Mutating a minibinder against a CAP domain-containing protein

The target is a CAP domain-containing protein from unclassified Myxococcales: MAYWQLEEQMVPLVNERRAQGANCGSKGSFGPAPPLTVHPALRCAARKHSKDMADNNFFDHTNLMGESPGDRIDQTGYNWSTYGENIAAGNATAAATLNQWMGSDGHCANIMNPSFEHIGVGYHPGGQWGHLWTQVFGAGG

The starting minibinder, which serves as the first parent: VAIFASATNGPDDDPGLEEMLKLRRLTLADVSPEERARLRAEFRALMRRGPAAWEEYQRRVARRR

In silico complex, binder last:
């Protein structure tokens, strides 16, 4: 399956979870949230980061040049009021990766956050971490 | 089978430090700013070495608890 197809599969799965609501443990319970829409700028930032982690064999929100998720979003021209980022490694499918995130309080809270309006997803295989996923959330832009 | 994930929300989050504290069953209040800096640096080094290094580190910390 092509990388863009895996990335596209993630978005409706996220929106299904947002529509259901979720208990994010220590981060609290969230009721149903509006669907997120794909934003090309956030998708660009997410794809760039997943490729960077795969090609350069690291797993971190801060890249090897010292750039944060906010720095990457800024470089696209997206004018965020808030942002979040989830990263994951190891699972080769959108469904397994989403299940991994929903099982973690912090990732769950990002996915369920009703203040976010936009999402971008990037997938890239490679390196010792194997399968790298980046999910960027934003509002404003 | 090293499956790992990390989350951040906004510019003030510190997920690497949070993961290292969780591993040791500590809170932020339990560690000095200098120890926080050391834990961050160690986390970054482990994440560059790969999943086998992270798994071995977790086992070493567990043996010390």

All structures and binding outcomes here are computed predictions, not measurements.

The first variant changes the binder's A to H at position 2 and P to K at position 51. The pair is predicted to make it bind much worse. In the parent, A2 only grazes target A89 and G90, while P51, in the third helix, rests against target Q128 and W129. Charged, flexible lysine may suit that surface less than proline's compact ring, but the variant cannot be placed reliably and either mutation could be responsible.

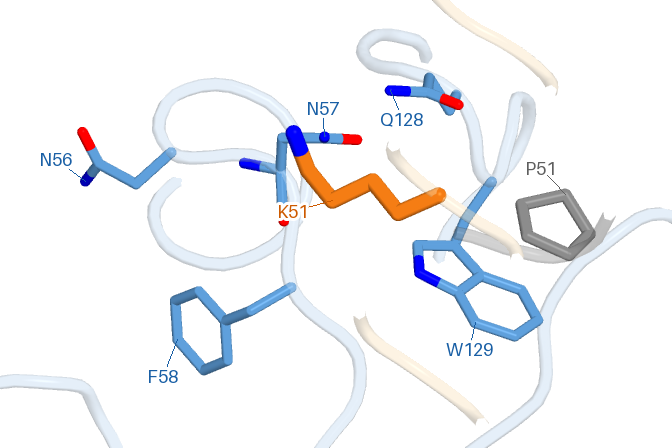
P to K at position 51, overlaid on the parent's pose near target Q128 and W129, with the old side chain gray, the new one orange and target residues blue. Each close-up shows one of several predicted models, with close polar atoms joined by dashes; the discussion ignores those that don't recur across predictions.

With A to N at position 2 alone, predicted binding suffers. No dependable pose emerges, and the faint contacts of the original loop alanine do not explain the loss.

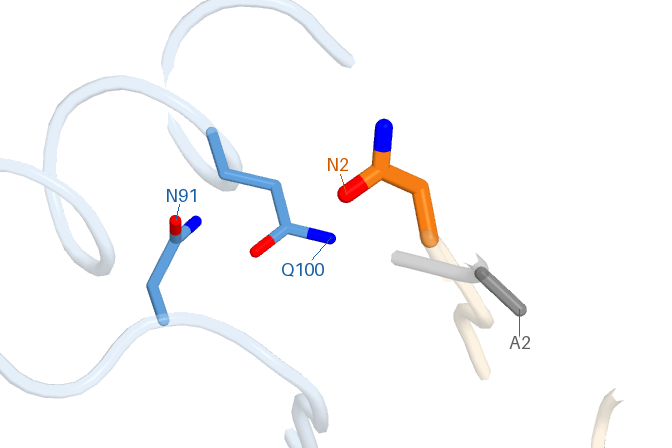
A to N at position 2, overlaid on the parent's pose near target N91 and Q100.

Next come S to D at position 6 and G to D at position 10. The model suggests that they greatly hinder recognition of the target. Binder S6, in the first strand, pairs backbones with target I87 and hydrogen-bonds to H61 and H107, while binder G10 pairs with target Y83. The new pose is uncertain, but a charge beside I87 or lost glycine flexibility could disturb this pairing.

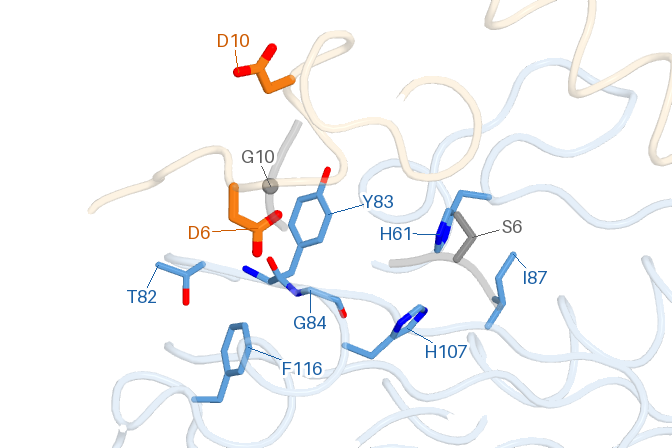
S to D at position 6 and G to D at position 10, overlaid on the parent's pose with target H61, Y83, I87 and H107.

Given I to R at position 3, the binder's hold is expected to loosen sharply. The parent's I3 lies against target Q100, just before the binder's strand begins. Long, charged arginine may be a poor substitute for that compact contact, though there is no trustworthy pose to check.

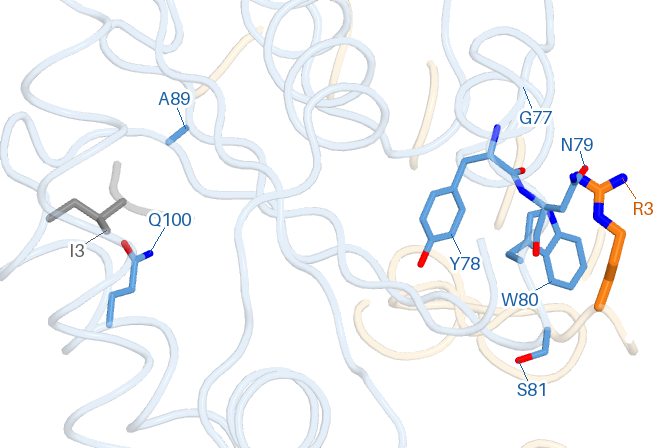
I to R at position 3, overlaid on the parent's pose with target A89 and Q100 among the residues drawn.

The binder with T to Y at position 8 is predicted to outbind the parent. Tyrosine keeps threonine's packing against target H61 and E85 and its backbone hydrogen bonds to E85 and N110, and also reaches P69 and Y83. The broad ring probably covers surface that threonine leaves exposed. Binder G10 loses its bond to target Y83, but I3 gains contact with target G90, and A7 and N9 with target G106. This variant becomes the parent.

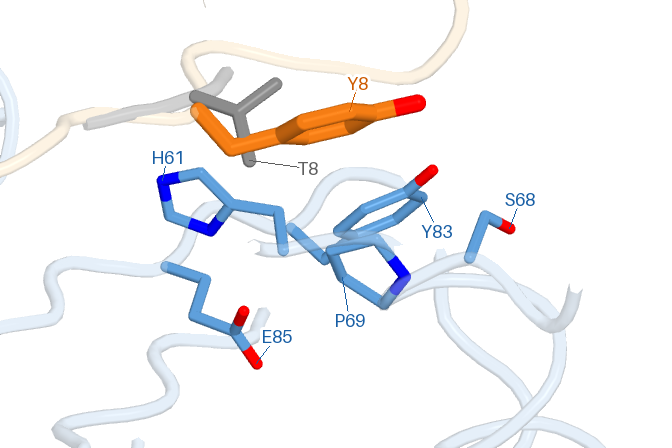
T to Y at position 8, with target H61, P69, Y83 and E85.

Changing I to T at position 3 and R to N at position 49 makes the binder a worse partner in the prediction. T3 still touches target G90 and trades packing on Q100 for a hydrogen bond. N49, in the second helix, loses arginine's backbone hydrogen bond to target Q128. Contacts with target G106, Y83 and L64 also go, which may outweigh new ones with F59 and W129. The two mutations' effects cannot be separated.

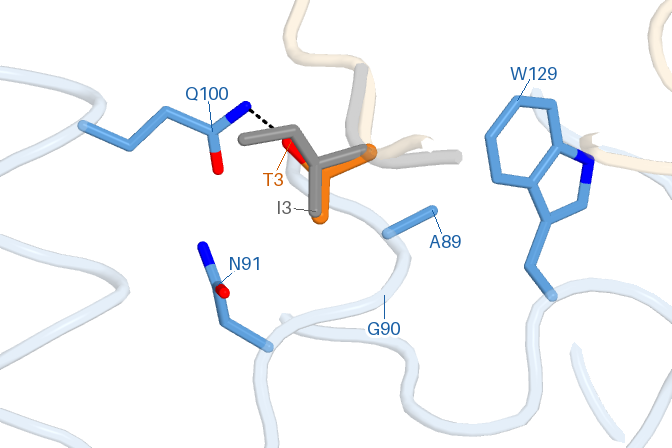
I to T at position 3, with target G90 and Q100.

For A to L at position 5 with S to G at position 6, computed binding declines. Binder A5 sits against target A88, Q100 and H107, whereas L5 lies against F59, D60, H61 and I87. G6 loses the backbone pairing with target I87, and the pairing with A89 passes from binder F4 to I3. The strand appears to slip out of register.

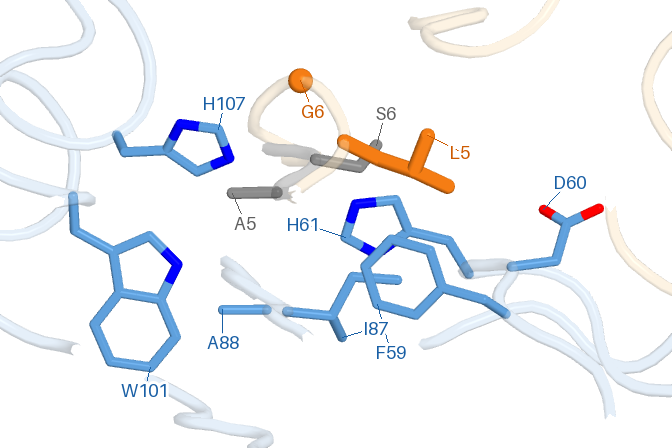
A to L at position 5 and S to G at position 6, with target F59, I87, A88 and H107.

The next variant carries F to L at position 4 and Y to L at position 8. Modelling suggests that it recognizes the target far less well. It gives up two aromatic rings, one against target F59 and W129 and the other against H61, P69, Y83 and E85. Leucine is hydrophobic but may cover too little of these surfaces; the pose is too uncertain to tell.

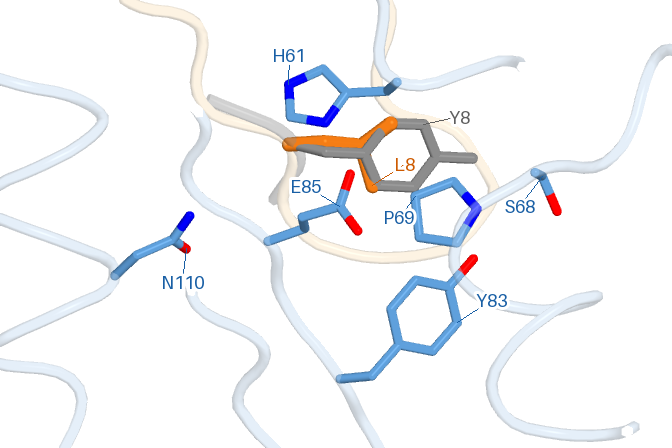
Y to L at position 8, with target H61, P69, Y83 and E85.

When A to L at position 5 accompanies N to T at position 9, the predicted hold weakens greatly. L5 again lies against target F59 and I87, and binder F4 loses its contacts with F59 and A89. T9 lacks asparagine's hydrogen bonds to target N110 and the G106 backbone. Both ends of the strand seem disturbed, and the repeated displacement suggests that leucine fits position 5 poorly.

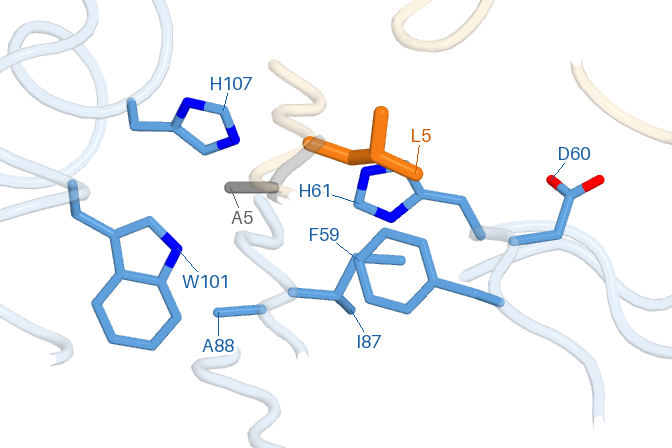
A to L at position 5, with target F59, I87, A88 and H107.

The binder with Y to Q at position 8 and R to H at position 48 is expected to fall far short of the parent. Q8 only brushes target Y83, G84 and N110, without tyrosine's packing or backbone bonds. H48 exchanges packing on target L64 for hydrogen bonds to N57. The loosened strand is a plausible cause, though position 48 may contribute.

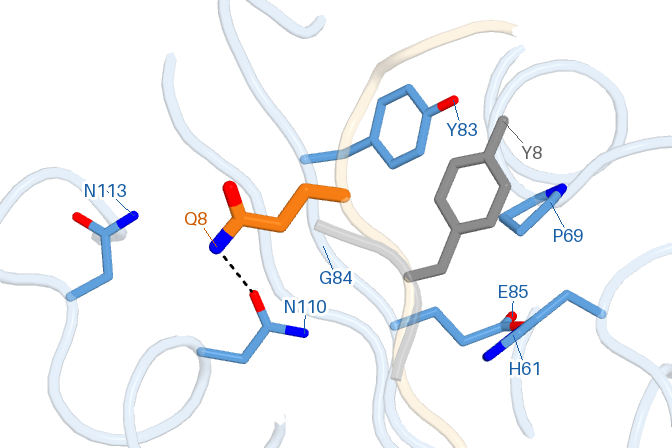
Y to Q at position 8, with target H61, P69, Y83, G84 and N110.

Mutating A to P at position 2 and A to M at position 7 makes predicted binding much worse. P2 remains peripheral, and M7 keeps alanine's contacts with target H61, G106 and H107 without adding any. Binder Y8 loses its packing on target E85, and N9 its bond to G106. Methionine may crowd its neighbors, but these small changes hardly explain so large a drop.

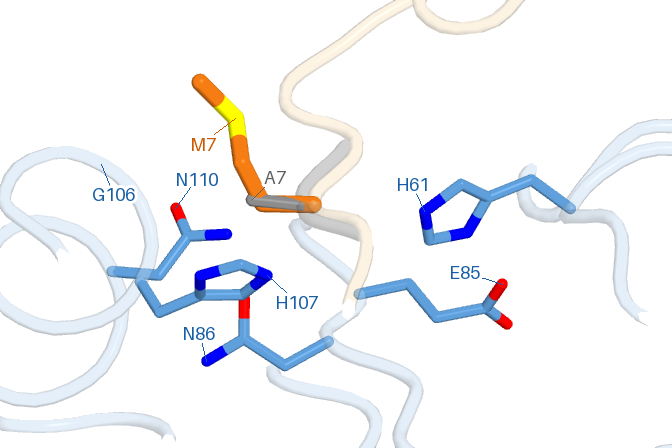
A to M at position 7, with target H61, G106 and H107.

With N to T at position 9 and G to I at position 50, binding suffers heavily in the model. No reliable pose results. Threonine may be too short for asparagine's bonds to target G106 and N110, while branched isoleucine could strain the binder's loop at position 50, which barely reaches target Q128 and W129.

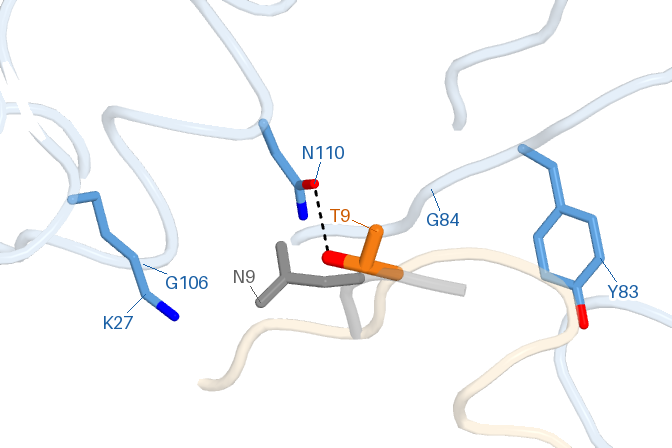
N to T at position 9, with target G106 and N110.

Another variant combines A to I at position 2 with S to K at position 6. The model suggests that recognition is badly impaired, and it settles on no clear pose. Like the earlier aspartate, lysine would put a charge beside hydrophobic target I87, although neither is tested alone.

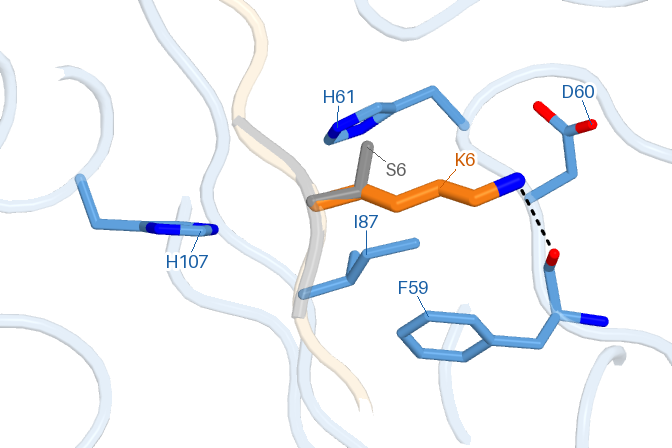
S to K at position 6, with target F59, H61, I87 and H107.

Once Y to R at position 8 is present, the hold is predicted to loosen greatly. This single mutation leaves no convincing pose. Length alone is apparently insufficient: flexible, charged arginine seems unable to replace a ring against target H61, P69 and Y83, even with acidic E85 nearby.

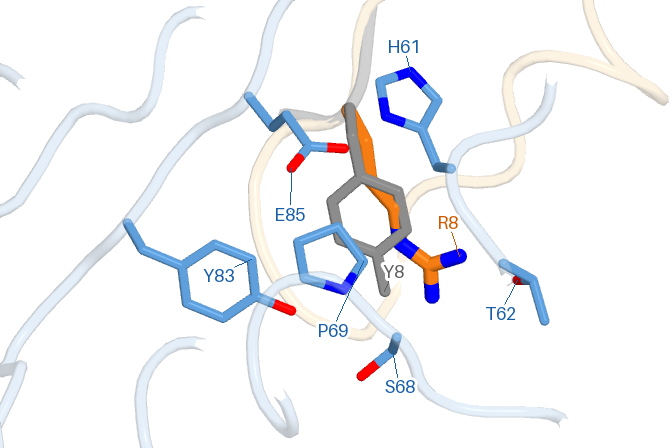
Y to R at position 8, with target H61, P69, Y83 and E85.

The binder with S to F at position 6 and R to L at position 49 is predicted to outbind the parent by a wide margin. F6 gives up serine's side-chain hydrogen bond to target H61, keeps the backbone bonds, and packs against F59 as well as I87, a hydrophobic pair well suited to a phenyl ring. L49 hardly touches target Q128. Binder G10 regains its bond to target Y83, and binder F43 and M47 now meet target D60, which loses its salt bridge to binder R44. The ring is the likelier source of the gain, although the mutations arrive together. Both pass into the new parent.

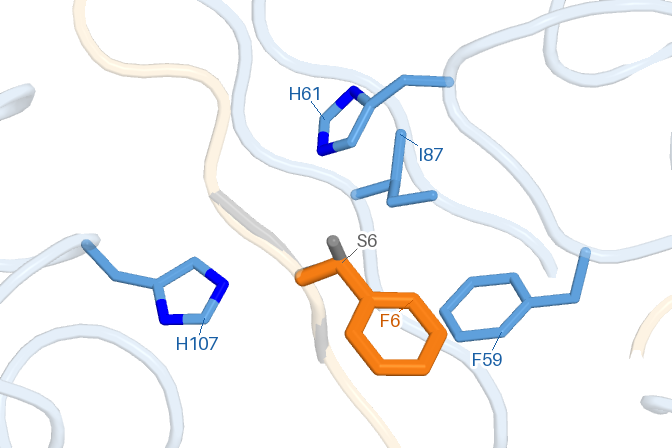
S to F at position 6, with target F59, H61, I87 and H107.

Changing A to M at position 5 leaves predicted binding about the same. Methionine retains alanine's contacts with target A88 and H107 and adds Q100, W101 and S104. Its unbranched chain may fit where leucine's does not, but the extra contact brings no clear benefit, and the parent keeps alanine.

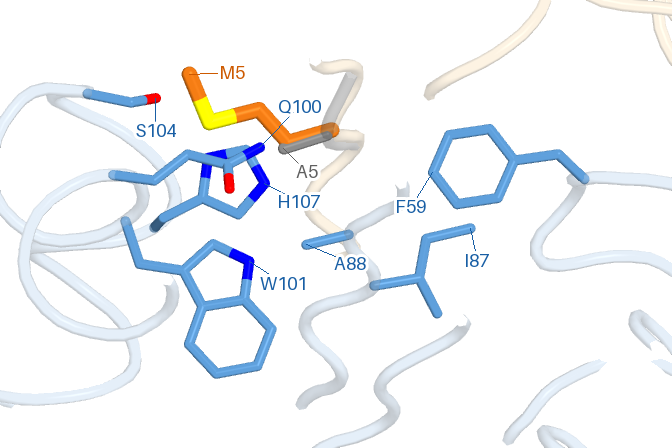
A to M at position 5, with target A88, Q100, W101, S104 and H107.

For F to T at position 6, computed binding falls steeply. Threonine keeps the backbone bonds and restores a side-chain hydrogen bond to target H61, but no longer packs against F59 or I87. Binder F43 and M47 also lose contact with target D60. With L49 unchanged, this isolates position 6 and suggests that hydrophobic packing is worth more here than the hydrogen bond.

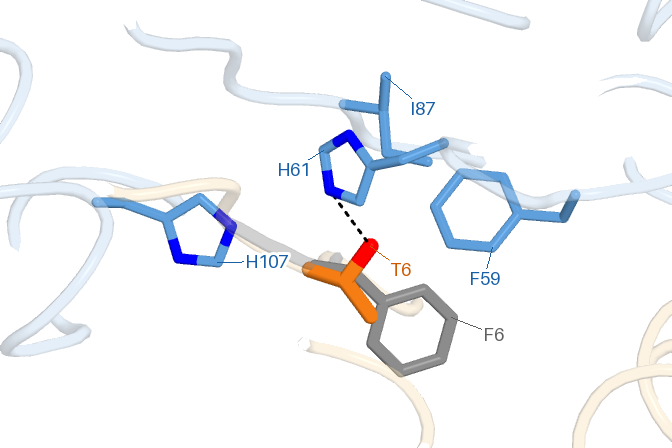
F to T at position 6, with target F59, H61, I87 and H107.

The best design overall carries S to F at position 6, T to Y at position 8 and R to L at position 49, and is predicted, with a confidently modelled interface, to bind far better than the start: VAIFAFAYNGPDDDPGLEEMLKLRRLTLADVSPEERARLRAEFRALMRLGPAAWEEYQRRVARRR

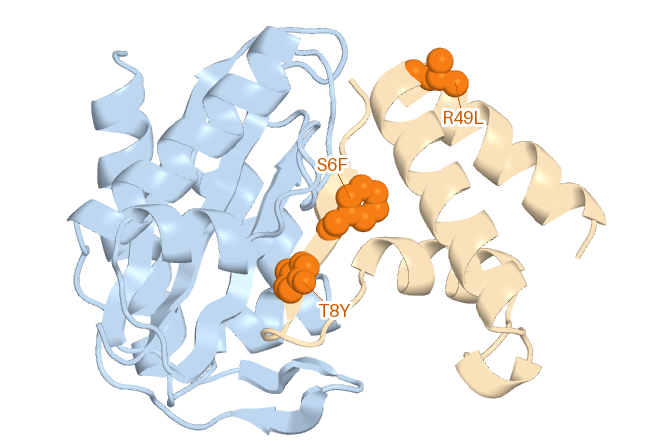
The final complex, with the target pale blue, the binder pale orange and side chains that differ from the start as orange spheres.

The predictions favor a binder strand that pairs in register with target Y83, E85, I87 and A89, carrying aromatic rings at alternate positions. Binder F6 covers target F59 and I87, and Y8 covers H61, P69, Y83 and E85; these two have the firmest support. F4 lies against target F59 and W129, though it is never changed alone. Between the rings, alanine suffices at positions 5 and 7, and methionine is tolerated at 5. The strand's flanks favor A2, a hydrophobic I3 and the amide of N9 for target G106 and N110, while binder M47, P51 and W54 gather around target W129.

The predictions disfavor asparagine at binder position 2, arginine at 3 or 8 and threonine at 6. Paired mutations also argue, less directly, against charges at 6, leucine at 5 and threonine at 9. Added bulk appears most useful where it covers hydrophobic target surface and preserves the strand's backbone hydrogen bonds.